User: The target is a DUF465 domain-containing protein from Deltaproteobacteria bacterium RBG_13_65_10, possibly just one domain of it: MDAKDEALIAEVAKENEELKKLWEEHLEYKRKIGNLDGRPYLTAEQEIERKRLQKYKLAGKDRIEEIVRPYRQ

The starting binder is a 125-residue nanobody: QVQLQESGGGLVQAGGSLRLSCAASGHTSSIQIVGWFRQAPGKEREFVGAIRTITDRTSYADSVKDRFTISRDNAKNTVYLEMNNLKPEDTAVYYCAAVDIPFVDESRPSSYAYWGQGTQVTVSS

Computed backbone of the complex, before any changes:
Amino acid sequence: MDAKDEALIAEVAKENEELKKLWEEHLEYKRKIGNLDGRPYLTAEQEIERKRLQKYKLAGKDRIEEIVRPYRQ
Amino acid sequence: QVQLQESGGGLVQAGGSLRLSCAASGHTSSIQIVGWFRQAPGKEREFVGAIRTITDRTSYADSVKDRFTISRDNAKNTVYLEMNNLKPEDTAVYYCAAVDIPFVDESRPSSYAYWGQGTQVTVSS
Repeated sequence: MDAKDEALIAEVAKENEELKKLWEEHLEYKRKIGNLDGRPYLTAEQEIERKRLQKYKLAGKDRIEEIVRPYRQ
Repeated sequence: QVQLQESGGGLVQAGGSLRLSCAASGHTSSIQIVGWFRQAPGKEREFVGAIRTITDRTSYADSVKDRFTISRDNAKNTVYLEMNNLKPEDTAVYYCAAVDIPFVDESRPSSYAYWGQGTQVTVSS
């Protein structure tokens, strides 16, 4: 998401509790994936975790897009 | 698979406090939501509250808001339900439940795949 999209999400989240929750979760998934991607090796368990986090991040992003689409100009 | 075990139930005076524990074992890293439910005799299972493990965001039923607090200890794979200012109407069997999918309604029992066996809480007047 670009900076314009993130600004829109932040404004809408002030009045939309579902969007606020989804955005907070999206940022946390992104952070956890980044921490894993910073490692030289991942264990098999960490690889499974990374794939799961990516799946959930993408699903959350799709839901965020559904909520913000009516607000785009 | 995930296994859940509640503990900490018992008899308490009205106005008192109690802390329940929900210990998880098995594939616990996959858990996305832990919920607390309660069931009084002859009634349907009622939502109490939930915690989302990714952010530790909590939610509560209106009847327990401001009296009950849910928290999590990642190191012990344990979720707690702290119950304060208990009332006789809080008497029930309390269940913890878990699900490994994040985008479900946490207030519905049907959203949860794994359930504990329950712990009895009795609040005397």

Which site is involved?

Expert: A helical surface of the target, with acidic residues such as Glu24, Glu25 and Glu45, basic Lys32, Arg52 and Arg63, and uncharged ones including Leu22, Tyr29, Tyr56, Ala59 and Gly60. Every structure and outcome here is computed, with no measured affinity behind it. Numbering runs sequentially along each chain, without an antibody scheme. Each variant is compared with the baseline, the best design so far.

User: What do S30G, Q32R, I54V and F103Y do?

Expert: These substitutions span all three binding loops. The starting nanobody cannot be placed reliably on the target, so its contacts are unknown. The predicted effect is negative. The variant's placement is also uncertain, leaving no structural explanation.

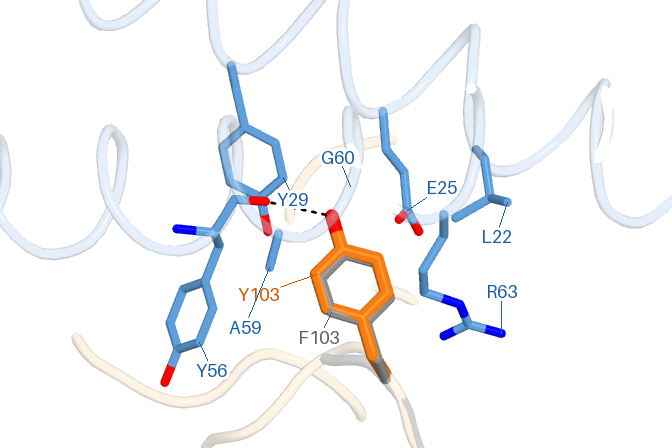
F103Y is shown with target Tyr56, Ala59 and Gly60, with the old side chain gray, the new one orange and target residues blue. Throughout, dashed lines are the polar contacts of just the one model drawn; the description keeps to bonds found in a majority of the models.

User: And S30G, T55N, D100G and I101D?

Expert: Binder Ser30 is in CDR1, Thr55 in CDR2, and Asp100 and Ile101 in CDR3, all without known partners. The set is predicted to be tolerated, with no real gain. No dependable pose emerges, and the baseline stays.

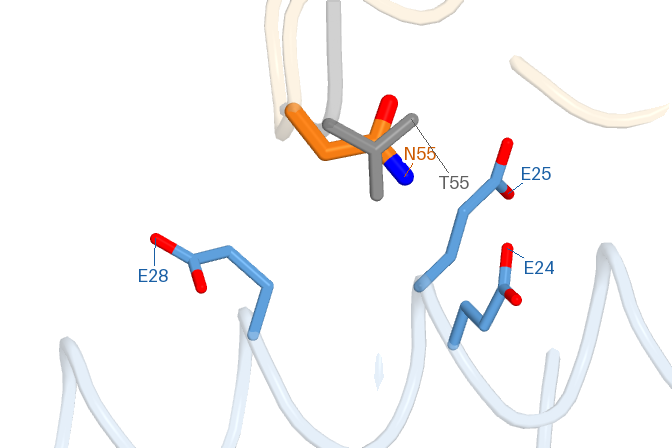
T55N is shown with target Glu24, Glu25 and Glu28.

User: What about R52M with I54W?

Expert: Both replace CDR2 residues whose contacts are unknown. Predicted affinity decreases. The loop loses a charge and gains bulk, but without a reliable pose the cause stays open.

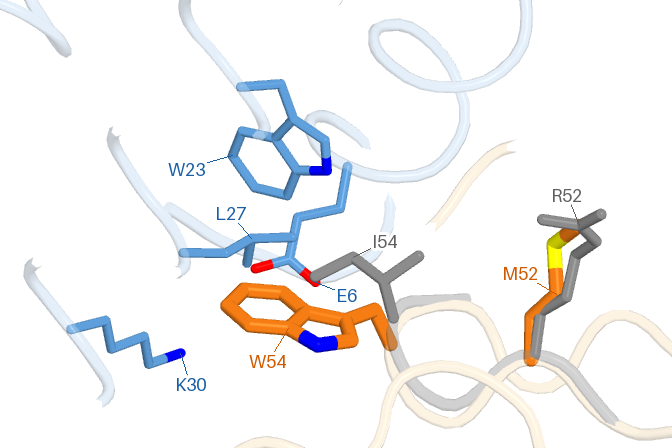
I54W and R52M appear with target Trp23, Leu27 and Lys30, the old binder laid onto the new pose.

User: How do Q32Y, T55I, R57V and D100N fare?

Expert: Four polar or charged loop residues change, none with an assigned partner. This is expected to be a weaker binder. Its less polar loops still find no convincing position on the target.

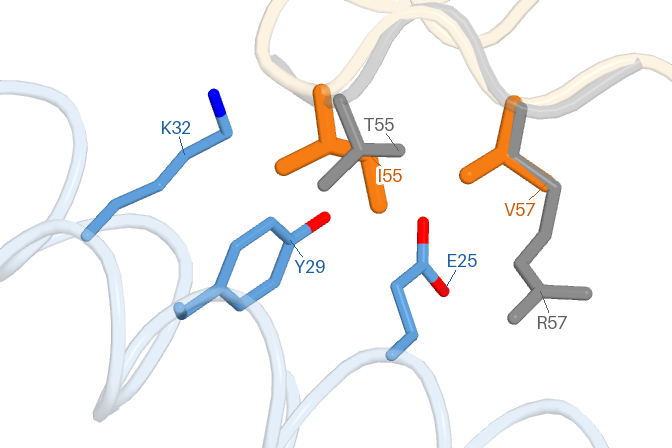
T55I and R57V appear with target Glu25, Tyr29 and Lys32, the old binder laid onto the new pose.

User: And S30L, R52L, I54G and P102G?

Expert: The original contacts are again unknown. The combination is predicted to be damaging. Two new glycines could loosen CDR2 and CDR3, though no trustworthy complex supports that inference.

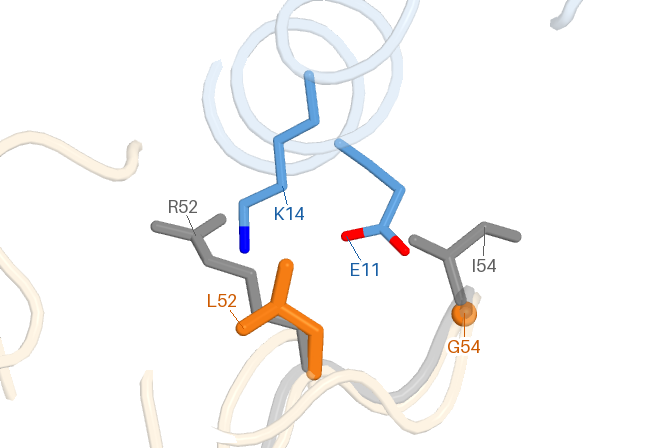
I54G and R52L appear with target Glu11 and Lys14, the old binder laid onto the new pose.

User: What happens with T55N and R108D?

Expert: Binder Thr55 in CDR2 and Arg108 in CDR3 have no established contacts. Predicted affinity is about unchanged, despite the charge reversal. The pose remains unresolved, and the starting design is still the baseline.

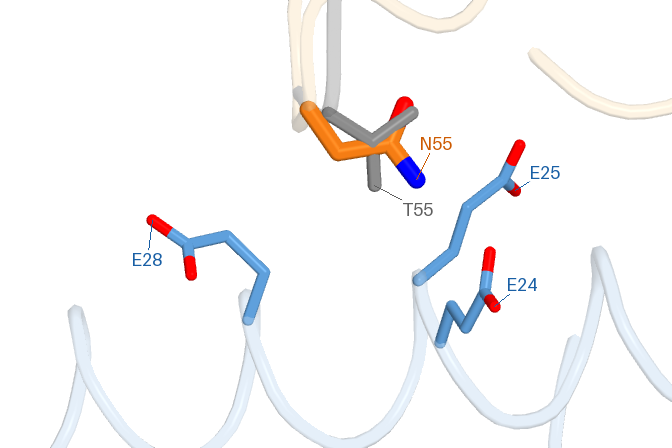
T55N is drawn beside target Glu24, Glu25 and Glu28.

User: What about S30G with I101D?

Expert: Neither binder Ser30 nor Ile101 has a known partner. The pair is predicted to be advantageous and enters the baseline. A pose now emerges, with binder Gly30 grazing target Arg52 and binder Asp101 making no lasting contact, so the benefit may come through loop shape. The same pair brings no gain alongside T55N and D100G, suggesting that one or both of those offset it.

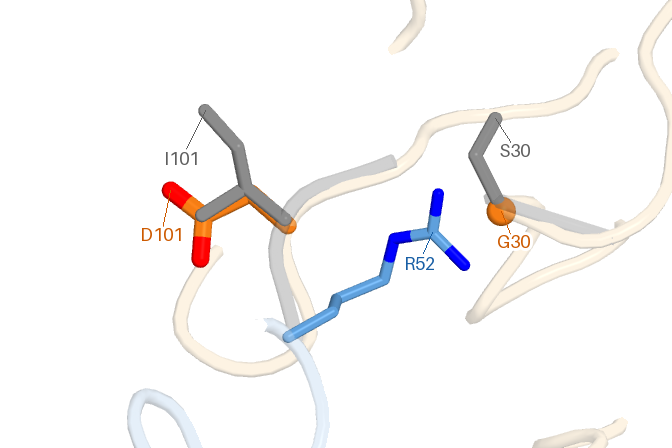
S30G and I101D are shown with target Arg52.

User: From there, what do S29N, Q32I, I54Y and R57D do?

Expert: Binder Ser29 brushes target Glu45 and Arg52, while Gln32 hydrogen-bonds to target Tyr29 and rests against Tyr56. Binder Ile54 nestles among target Glu25, Glu28, Tyr29 and Lys32. Binder Arg57 forms salt bridges with target Glu17 and Glu24 and lies against Lys21. Predicted affinity decreases sharply. The pose becomes unreliable, perhaps through crowding at position 54 or an aspartate facing acidic partners.

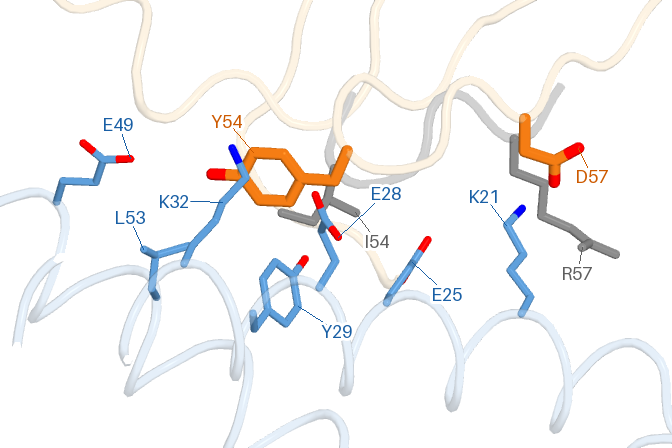
I54Y and R57D are shown with target Lys21, Glu25, Glu28, Tyr29 and Lys32.

User: And G30Y, R57M, P102E and F103Y?

Expert: Binder Gly30 skims target Arg52, and binder Arg57 holds its salt bridges. In CDR3, Pro102 leans on target Tyr56, and Phe103 covers target Leu22, Tyr56, Ala59 and Gly60. The predicted effect is strongly negative, and the placement turns uncertain. Swapping rigid proline for charged glutamate may disturb CDR3, but no substitution is isolated.

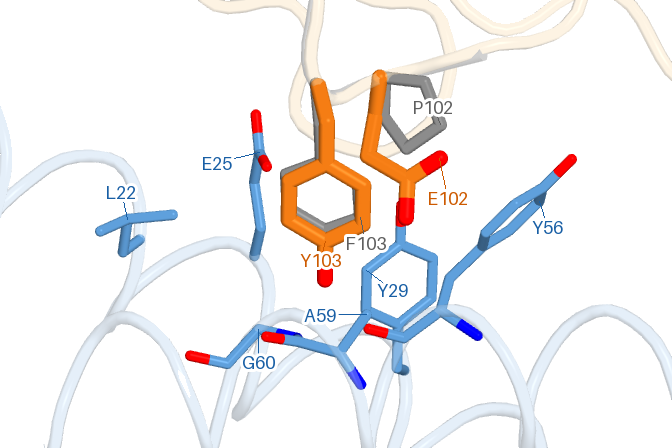
F103Y and P102E appear with target Leu22, Tyr56, Ala59 and Gly60, the variant laid onto the earlier pose.

User: How about S29N, T55N, R57G and F103Y?

Expert: Binder Ser29 lightly meets target Glu45 and Arg52, and binder Thr55 lies against target Glu25. Binder Arg57 and Phe103 have the contacts just described. This is expected to be a much stronger binder, and all four substitutions carry forward.

Binder Tyr103 keeps the ring's packing and adds hydrogen bonds to the backbone of target Tyr56 and Gly60. The backbone of binder Asn29 hydrogen-bonds to target Arg52. Binder Asn55 makes only glancing contacts and Gly57 no steady ones, while binder Arg52 leaves the like-charged target Lys21 for Glu25. New hydrogen bonds and less repulsion plausibly outweigh the lost salt bridges, though the credit belongs to the set.

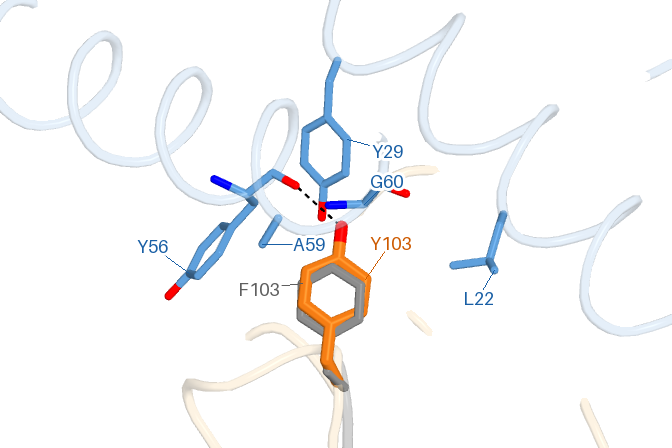
F103Y is shown with target Leu22, Tyr29, Tyr56, Ala59 and Gly60.

User: What do I54N and P102E do?

Expert: Binder Ile54 sits among target Glu25, Glu28, Tyr29 and Lys32, and binder Pro102 against target Tyr56. The pair is predicted to be very damaging, leaving no credible pose. Both put polar groups where hydrocarbon meets a target tyrosine, which probably costs packing.

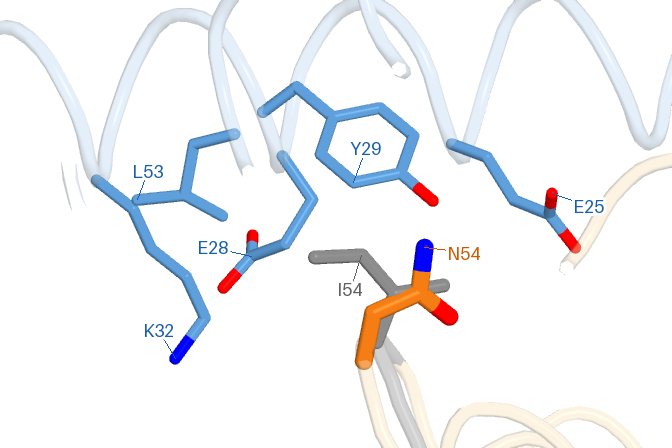
I54N appears with target Glu25, Glu28, Tyr29 and Lys32, the variant laid onto the earlier pose.

User: And N55T with Y103F?

Expert: Binder Asn55 grazes target Glu24 and Glu25, while binder Tyr103 both packs and hydrogen-bonds around target Tyr56 and Gly60. Predicted affinity decreases greatly. Thr55 actually contacts the glutamates more fully, but Phe103 loses the hydrogen bonds and its contact with target Leu22. The missing hydroxyl is the likelier cause.

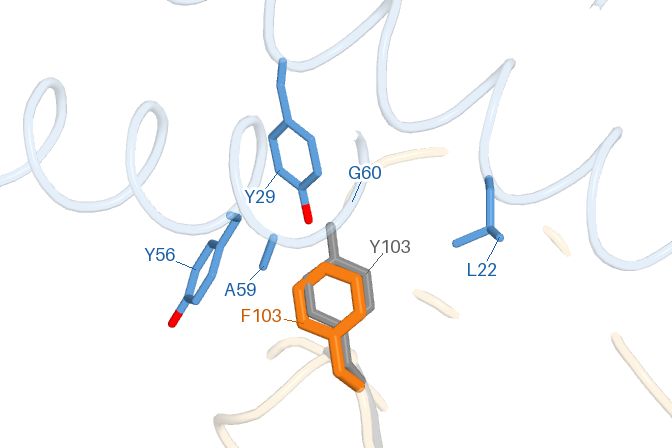
Y103F is shown with target Leu22, Tyr56, Ala59 and Gly60.

User: What about G57R with Y103F?

Expert: Binder Gly57 has no regular partner, and Tyr103 bonds to the target backbone. The variant is expected to be a far weaker binder. Arg57 regains its salt bridges to target Glu17 and Glu24, but Phe103 only packs, and binder Arg52 loses its packing against target Glu25. Salt bridges, often worth little when exposed to water, apparently cannot compensate.

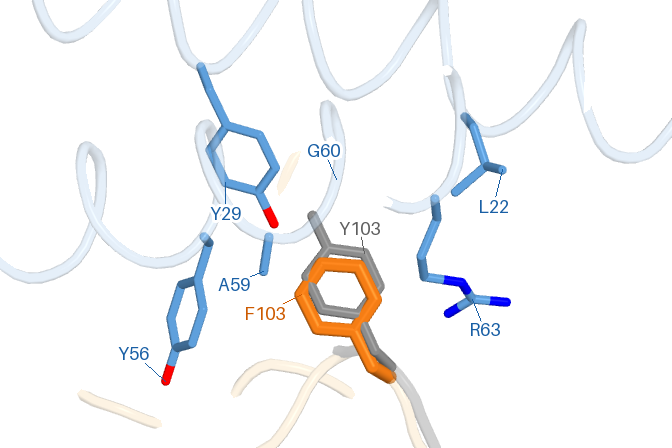
Y103F is shown with target Tyr56, Ala59, Gly60 and Arg63.

User: And N55K with Y103F?

Expert: Binder Asn55 is at the fringe of target Glu24 and Glu25, with binder Tyr103 bonded as before. The predicted effect is strongly negative. Lysine might seem suited to those acids, yet no reliable pose remains. Loss of the hydroxyl is again a suspect, although lysine may contribute.

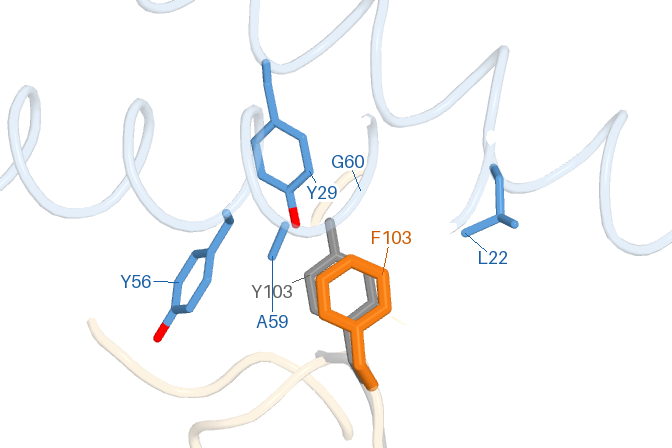
Y103F is drawn beside target Leu22, Tyr29, Tyr56 and Gly60.

User: How do D100N and Y103Q fare?

Expert: Binder Asp100 hydrogen-bonds through its backbone to target Tyr56, and binder Tyr103 spans target Leu22, Tyr56, Ala59 and Gly60. The pair is predicted to be highly damaging. Asn100 keeps the backbone bond, but Gln103 reaches only target Ala59, and binder Arg52 no longer rests on target Glu25. Polarity without the ring seems insufficient at position 103.

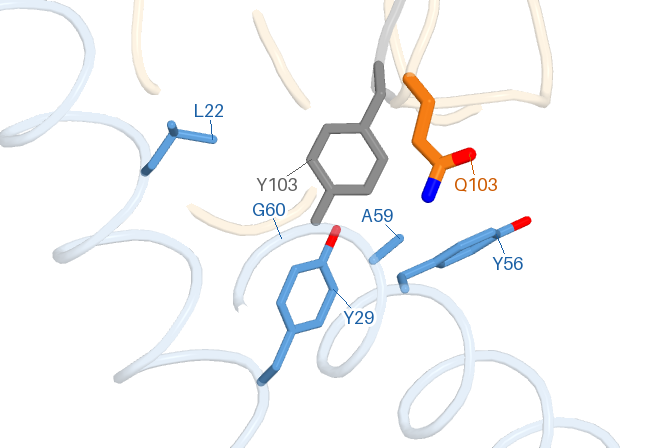
Y103Q is shown with target Leu22, Tyr56, Ala59 and Gly60.

User: What about N29D, G30Q, I54N and D100V?

Expert: Binder Asn29 bonds to target Arg52, which binder Gly30 brushes. Binder Ile54 packs around target Tyr29, and binder Asp100 bonds to target Tyr56. Predicted affinity decreases steeply, and the pose becomes doubtful. This second loss involving I54N fits a preference for hydrocarbon there, without proving it.

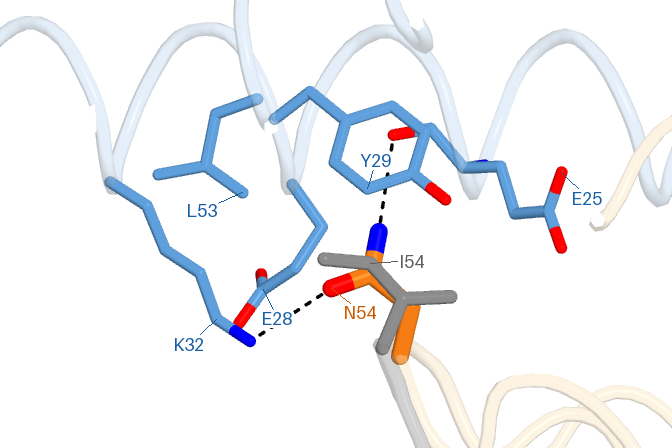
I54N is shown with target Glu25, Glu28, Tyr29 and Lys32.

User: And G30Y with I54Y?

Expert: Binder Gly30 just reaches target Arg52, and binder Ile54 lies along the target helix from Glu25 to Lys32. A much weaker binder is expected, with no dependable placement. One or both positions may lack room for an aromatic ring.

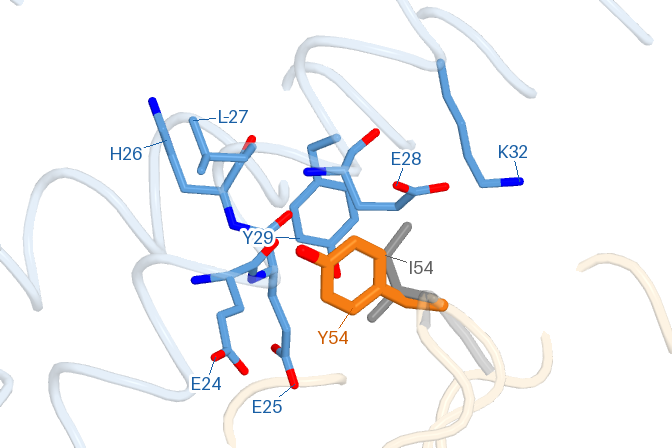
I54Y appears with target Glu25, Glu28, Tyr29 and Lys32, the variant laid onto the earlier pose.

User: What do Q32M and T58S do?

Expert: In this baseline, binder Gln32 in CDR1 rests against target Tyr56, and Thr58 in CDR2 grazes target Lys21. Predicted affinity increases, and both substitutions are kept. Met32 contacts target Tyr29 as well as Tyr56, while Ser58 has no consistent partner. Flexible, nonpolar methionine suits aromatic neighbours and may explain the gain, although it is not tested alone.

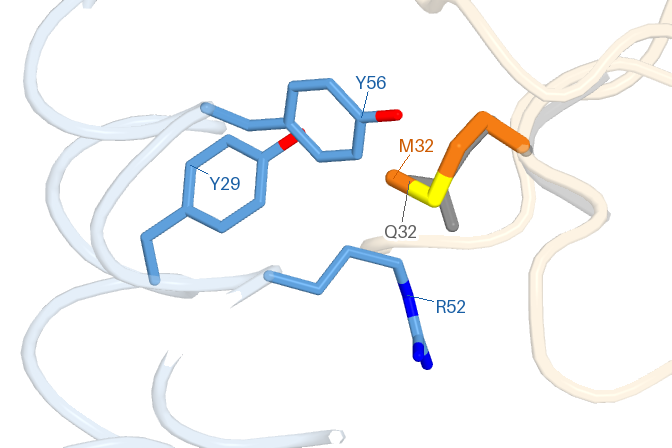
Q32M is shown with target Tyr29, Arg52 and Tyr56.

User: And N29S, M32Q, S58T and Y103F?

Expert: Binder Asn29 now hydrogen-bonds to target Glu45 as well as Arg52. Binder Met32 meets both target tyrosines, Ser58 has no steady contact, and Tyr103 bonds to target Tyr56, Gly60 and Arg63. The predicted effect is negative, so the baseline stands. Ser29 keeps only the backbone bond, Gln32 loses target Tyr29, Thr58 brushes target Lys21, and Phe103 packs without hydrogen bonds. Several losses probably add up.

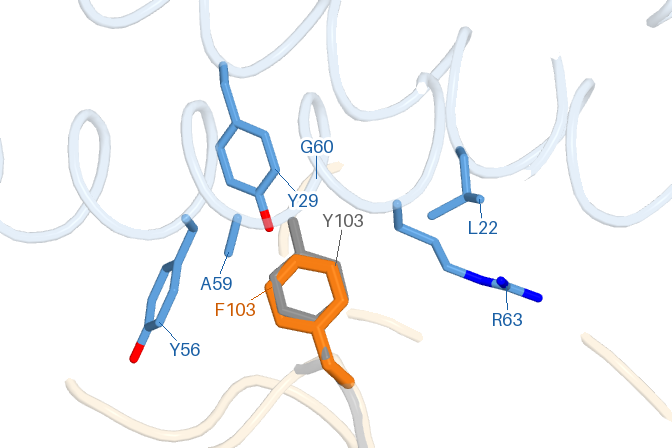
Y103F is drawn beside target Tyr56, Ala59, Gly60 and Arg63.

User: Which design comes out best overall?

Expert: The one carrying S29N, S30G, Q32M, T55N, R57G, T58S, I101D and F103Y: QVQLQESGGGLVQAGGSLRLSCAASGHTNGIMIVGWFRQAPGKEREFVGAIRTINDGSSYADSVKDRFTISRDNAKNTVYLEMNNLKPEDTAVYYCAAVDDPYVDESRPSSYAYWGQGTQVTVSS

It is expected to be a far stronger binder than the start, though confidence in its modelled interface is only moderate.

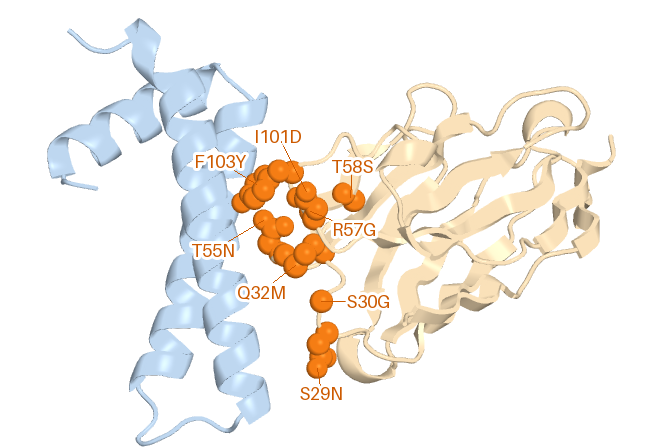
The whole final complex is shown with the target pale blue, the binder pale orange and side chains that differ from the start as orange spheres.

User: What does this target want from a binder?

Expert: The predictions favor nonpolar packing around target Tyr29 and Tyr56, supported by hydrogen bonds. Because substitutions always come in groups, each positional preference is an inference. The best supported is binder Tyr103, whose ring packs along the helix while its hydroxyl bonds to the backbone of target Tyr56 and Gly60. It needs suitable surroundings, since F103Y also appears in variants predicted to be weaker.

Elsewhere on the binder, the predictions favor a medium-sized aliphatic Ile54, a flexible nonpolar Met32, and Pro102 against target Tyr56. Polar support comes from binder Asn29 bonding to target Glu45 and Arg52, binder Arg52 forming a salt bridge with target Glu25, and the backbone of binder Asp100 bonding to target Tyr56. Binder Gly30 and Asp101 seem to help indirectly, as a pair.

The predictions disfavor removing the hydroxyl or ring at binder position 103, polar or bulky replacements at 54, large residues at 30, and replacing Pro102. Extra salt bridges from position 57 appear to be no substitute for these central contacts.